# A helical minibinder against a deazaflavin-dependent oxidoreductase

The binder covers a largely nonpolar surface of strands, loops and helices on its target, a nitroreductase family deazaflavin-dependent oxidoreductase from Actinomycetes.

Target sequence: MRGLVRIGLVPHVVVLTVRGRTSGEPRSLPVTPIEQGGSIWLVSPYGTVAWVRNVRAAGDITLSRGRTIRRFTTREARPDEVGPVLKRYVAVVPIVLPYFAAGVADPAEAFAAEADRHPVFELTAVDGSGSLGGPGPAPRNV

Starting binder sequence: NIYEIITKIAAIILGILQSLYHKLKRIYKKNKDSGLGKKLKKKIKITKKIESKVLKSVHELNEKQN

In silico complex, binder last:
């Protein structure tokens, strides 16, 4: 975890890699994972685009930065989770605000109202033991 | 492959721009009533514009891949 959350003063943009749902080939793009409620999340501000469809089909991804590579399983957020995550996300990545109707000052409920436009996935780290406790530390502002 | 290399470079660039944006924004909040505030606002706008263009370009490349 900590290689992808290399602290603290600088938000981390990392490389997401996921299998293409048609090709089976690895597909990569830069993403900013965020921490909210003790969990790590990915957000698509753009709606259901290619990487979202690939993640839904694959169910797992890697995040990498430098020499650090870590695998995660993915779960799509429940409706009650989306608002707070989106509110946090736009604070971390304000260049995406044009894709939202809500603004940075609006409550999480305003973001929840447009949840269907912004897919959200929870990331759960995978290790060789298969044993993951509750939510671990997460990257901030990457 | 070339797309993987471009993606890694873009992630580095976007990370630098995102960090610079947040740093400039913090300094701006402390200095908004001065001439320095006006310069900072302009730099913040340029930083956002560059970040947006890089992100858009990489997003378009990824959309061509399934």

On the target, V15 and R27 to P30 lie in strands, beside a loop carrying P11 and V13. Y46, V49, A50 and N54 form another patch, and a mostly helical stretch presents V92, V93, P94 and I95. The 66-residue binder lays two helices across these features.

All structures here are predicted, and every effect on binding comes from a computed score of the interface rather than from an experiment. Each variant is made from, and compared with, the working design, meaning the best design so far.

## The end of helix 2 and the target's V49 and A50

The first variant changes H to F at position 59, in binder helix 2, where histidine rests against target Y46 and V49. Predicted affinity is about the same. Phenylalanine touches the same residues, suggesting that either ring serves, and H59 stays.

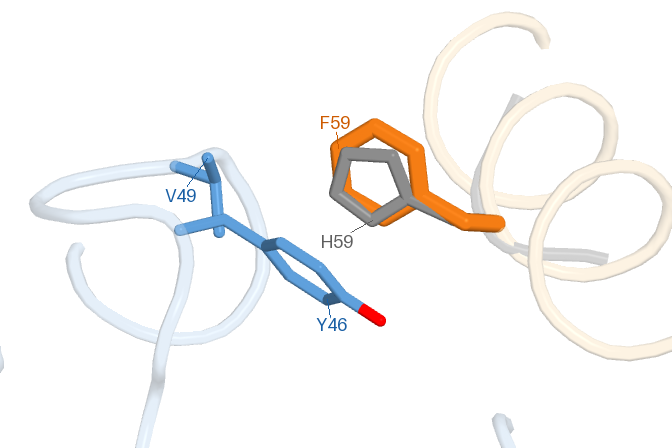
H to F at binder position 59 beside target Y46 and V49, with the old side chain gray, the new one orange and target residues blue. These views use one predicted model apiece and draw its polar contacts as dashes; the text goes by what most predictions agree on, which may be fewer bonds.

One turn along, E to D at position 63 shortens a glutamate that touches target V49 and A50 and hydrogen-bonds to the A50 backbone. The score hardly moves. Aspartate keeps the hydrogen bond without the packing, so that packing probably adds little. The mutation is not kept.

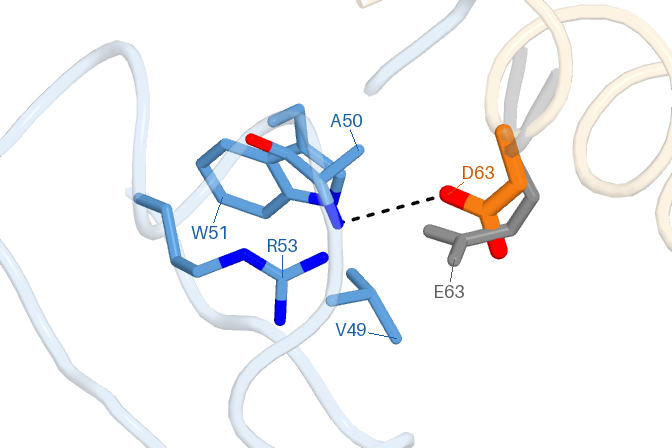
E to D at binder position 63, with target V49, A50, W51 and R53.

E to N at position 63 puts a neutral amide in place of the same glutamate. The modelled interface holds steady, and E63 remains. Asparagine still reaches target V49 and bonds to the A50 backbone, which implies that a negative charge is not required.

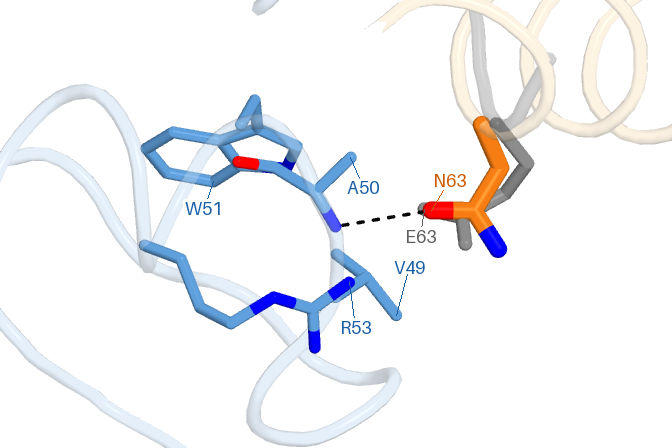
E to N at binder position 63, with target V49, A50, W51 and R53.

## Along both helices, between the target's I95 and A50

In helix 1, H to L at position 22 replaces a histidine that contacts target P11 and V92 and hydrogen-bonds to the V92 backbone. The variant is level by the score and is set aside. Leucine lies against target P11 and P94, and this packing, or new contacts at the binder's C-terminus, may offset the lost bond.

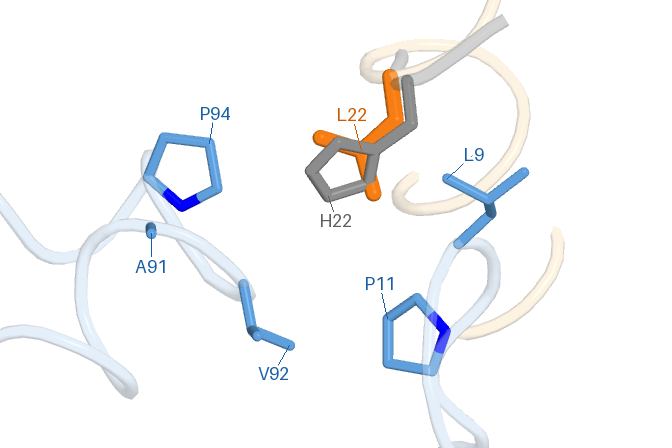
H to L at binder position 22, near target P11, V92 and P94.

S to I at position 52 enlarges a helix 2 serine that only grazes target I95. Predicted affinity shows no real change, so serine stays. Isoleucine does meet I95, but binder K48 loses its contact there, so one contact may simply replace another.

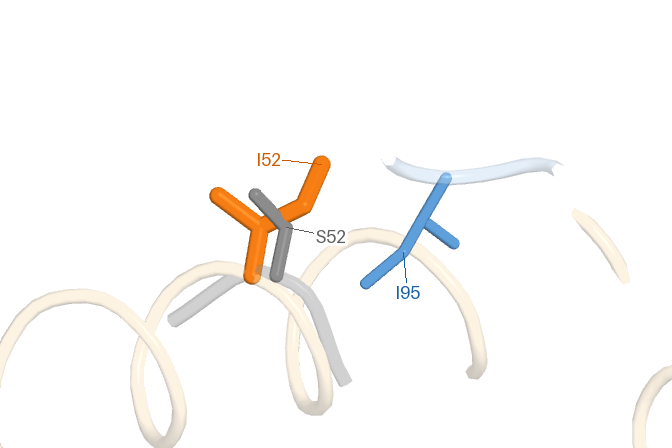
S to I at binder position 52, beside target I95.

E to R at position 63 reverses the charge of the glutamate bonded to the target's A50 backbone. The modelled interface deteriorates sharply, and the variant is dropped. No reliable pose emerges, so contacts cannot explain the result. Since neutral asparagine is tolerated, arginine's length or its positive charge near target R53 may be responsible.

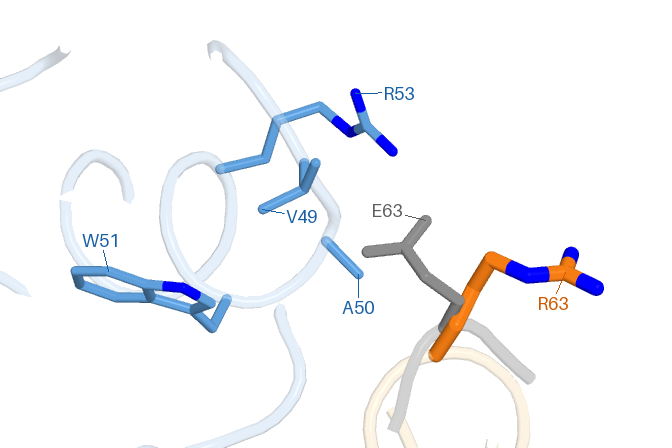
E to R at binder position 63, overlaid on the working design's pose, with target V49, A50, W51 and R53.

K to D at position 48 reverses the charge of a helix 2 lysine that leans on target I95. The two designs score alike, and lysine is retained. Aspartate also touches I95, so the sign of the charge seems unimportant here.

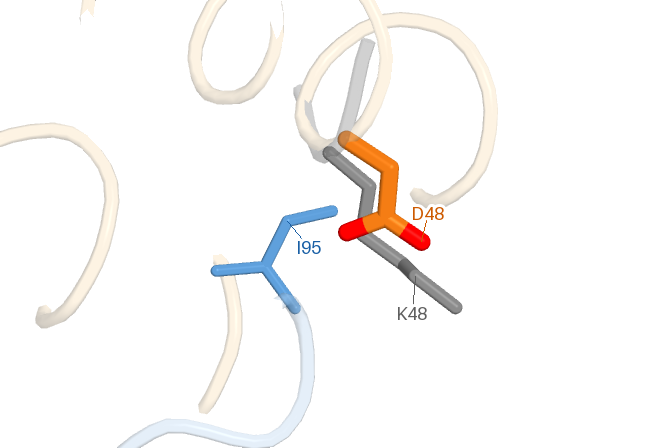
K to D at binder position 48, beside target I95.

L to V at position 55 trims another helix 2 side chain in contact with target I95. Predicted affinity stays about where it was, as does the working design. Valine still reaches I95, and a smaller nonpolar group appears sufficient.

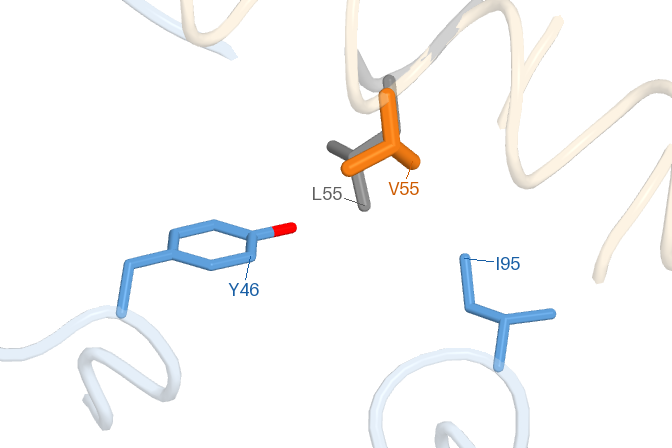
L to V at binder position 55, with target Y46 and I95.

## Helix 1 and the target's P11 loop

L to V at position 14 shortens a leucine that sits against target V13 and P30. The modelled interface is essentially as good as before, and L14 stays. Valine gives up P30 but keeps V13, which may be the more useful contact.

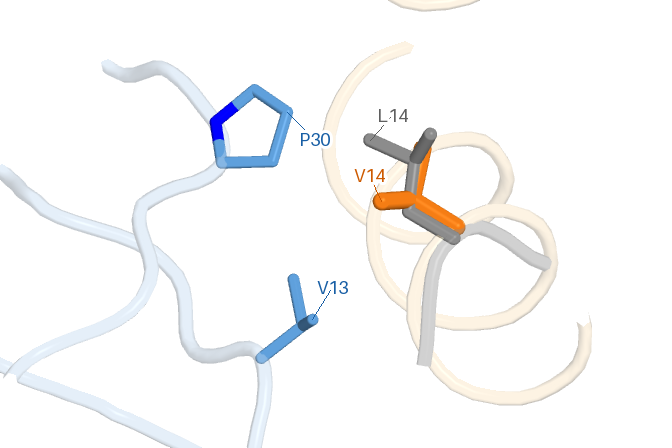
L to V at binder position 14, with target V13 and P30.

Q to Y at position 18 places an aromatic ring where glutamine touches target P11. Predicted affinity falls, and the mutation is discarded. Tyrosine contacts target P11, V93 and I95, but binder H22 loses its packing and hydrogen bond with target V92. The ring may suit this site less well than a slim, polar amide, disturbing its neighbor even as it adds contacts.

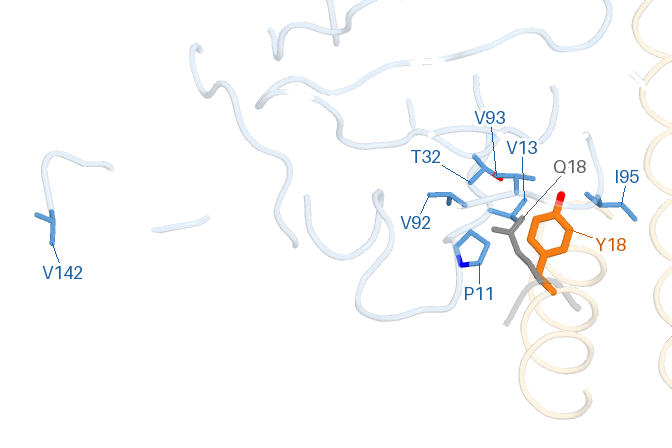
Q to Y at binder position 18, among target P11, V13, T32, V92, V93 and I95.

## Helix 2 and the target's P94 and I95

K to M at position 48 exchanges the lysine against target I95 for an uncharged chain of similar reach. The modelled interface improves, and this variant becomes the working design. Methionine covers target P94 as well as I95. Elsewhere, binder Q18 gains contact with target V13, and binder N66 meets target A50 and hydrogen-bonds to N54. Given that lysine and aspartate score alike, the likely advantage is a nonpolar side chain on a nonpolar patch.

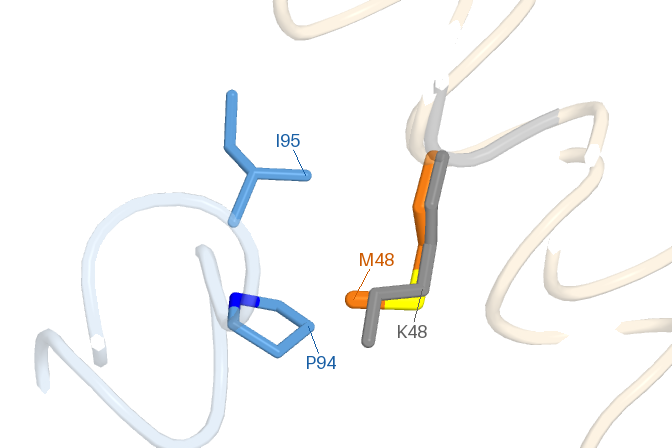
K to M at binder position 48, with target P94 and I95.

E to W at position 51 replaces a glutamate that also touches target I95. Predicted affinity rises, and W51 joins M48 in the working design. The indole spreads over target V93, P94 and I95, probably burying nonpolar surface that glutamate covers poorly. Helix 1 may contribute too, as binder T7 and A11 now meet target P30, and binder Q18 hydrogen-bonds to the target's P11 backbone.

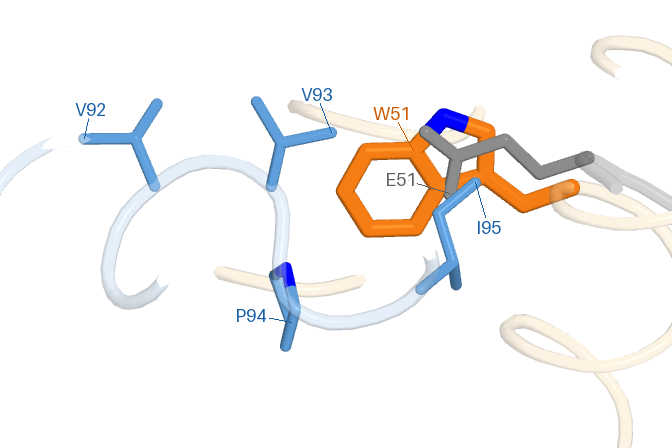
E to W at binder position 51, with target V92, V93, P94 and I95.

## Around the target's prolines P11, P30 and P94

L to G at position 14 removes the side chain lying on target V13 and P30. The variant is inferior by the score and is not kept. Glycine scarcely reaches V13, and binder T7 loses target P30. Valine was tolerated in the earlier background, so the site probably needs some nonpolar bulk, though glycine may also loosen the helix.

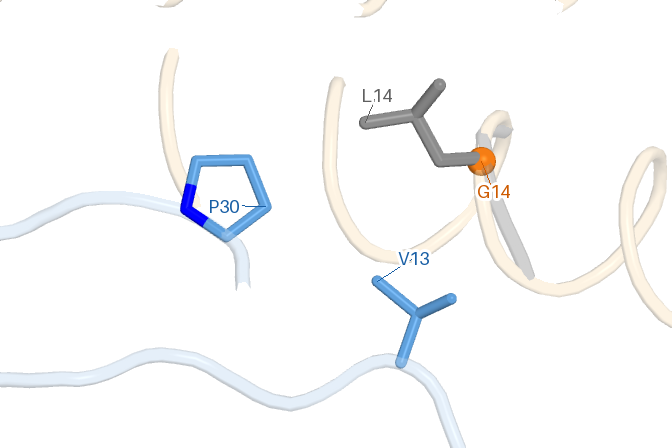
L to G at binder position 14, with target V13 and P30.

Y to Q at position 21 takes away a helix 1 ring that rests on target P94. Predicted affinity falls steeply, so tyrosine stays. Glutamine makes only glancing contact, while binder M48 loses target P94 and binder L55 loses target I95. Aromatic rings pack well against proline, and this one may also hold the neighboring contacts in place.

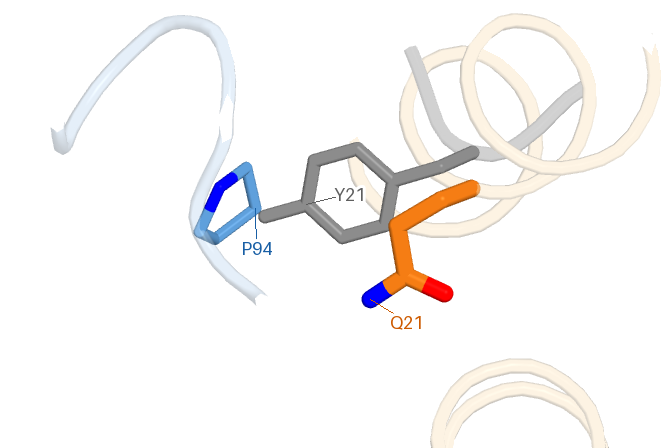
Y to Q at binder position 21, beside target P94.

Q to L at position 18 replaces a glutamine that by now touches target V13 and hydrogen-bonds to T32 and the P11 backbone. The modelled interface deteriorates, and Q18 is retained. Leucine contacts P11, but its side chain cannot form those bonds, and binder N62 also loses its bond to target S28. Together with the tyrosine result, this suggests that the site prefers an amide to a more hydrophobic group.

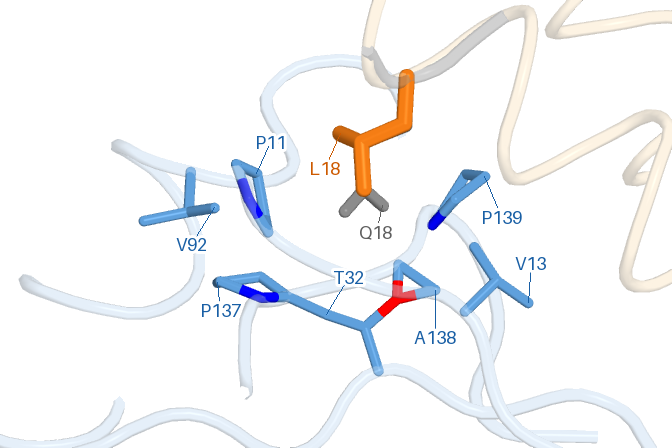
Q to L at binder position 18, among target P11, V13, T32 and V92.

T to V at position 7 swaps a hydroxyl for a methyl on a helix 1 residue lying over target V15, S28, L29 and P30. The score is practically unchanged, and threonine stays. Valine makes the same contacts, so shape seems to matter more than the hydroxyl.

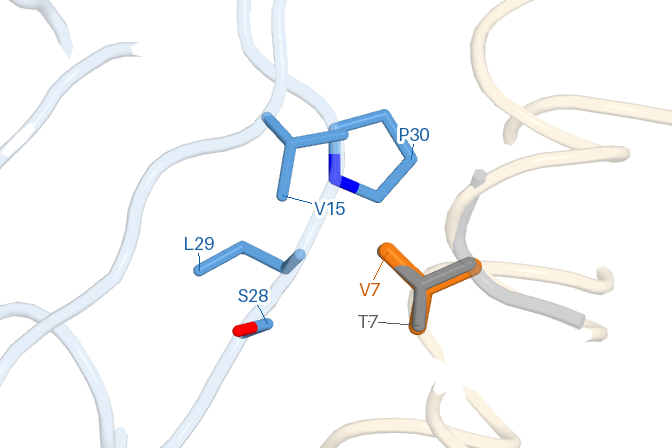
T to V at binder position 7, with target V15, S28, L29 and P30.

W to Q at position 51 puts an amide in place of the indole covering target V93, P94 and I95. By the score, the variant is far inferior, and tryptophan remains. Glutamine reaches only I95, binder T7 and A11 lose target P30, and binder S52 loses target I95. Both glutamate and glutamine trail tryptophan, which points to the broad ring as the advantage, beyond the mere absence of charge.

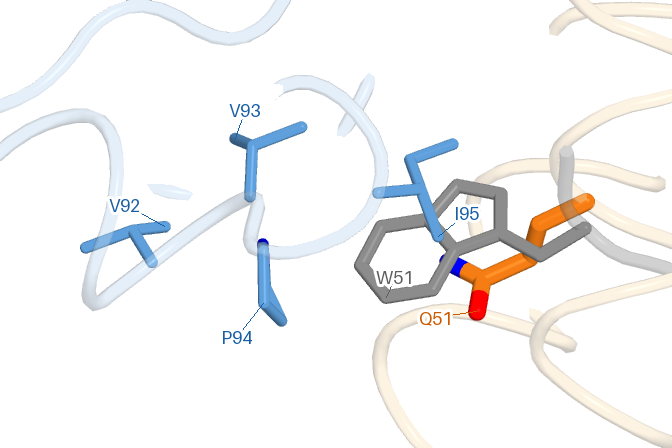
W to Q at binder position 51, with target V92, V93, P94 and I95.

## The whole interface

The best design overall carries K to M at position 48 and E to W at position 51. It is far superior to the start by the score, and its interface is predicted with confidence.

Final binder sequence: NIYEIITKIAAIILGILQSLYHKLKRIYKKNKDSGLGKKLKKKIKITMKIWSKVLKSVHELNEKQN

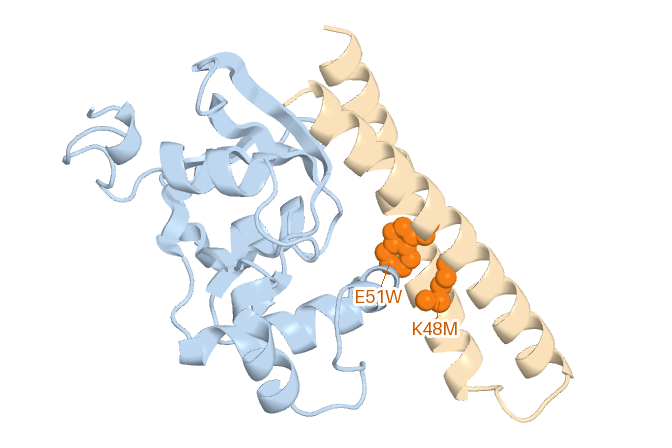
The final complex, with the target pale blue, the binder pale orange and the changed side chains, M48 and W51, as orange spheres.

The predictions favor a binder that covers the target's V93, P94 and I95 with nonpolar side chains: a broad aromatic at binder position 51, methionine at 48 and a ring such as tyrosine at 21. By the target's P11 loop, they favor a hydrogen-bonding glutamine at binder position 18 and an aliphatic residue at 14, where valine appears to be enough.

Binder positions 7, 22, 52, 55 and 59 accept the nonpolar replacements tried, without predicted gain. Position 63 accepts glutamate, aspartate or asparagine, each of which bonds to the target's A50 backbone. The choices to avoid, by these predictions, are arginine at 63, glycine at 14, tyrosine or leucine at 18, and glutamine in place of the rings at 21 and 51.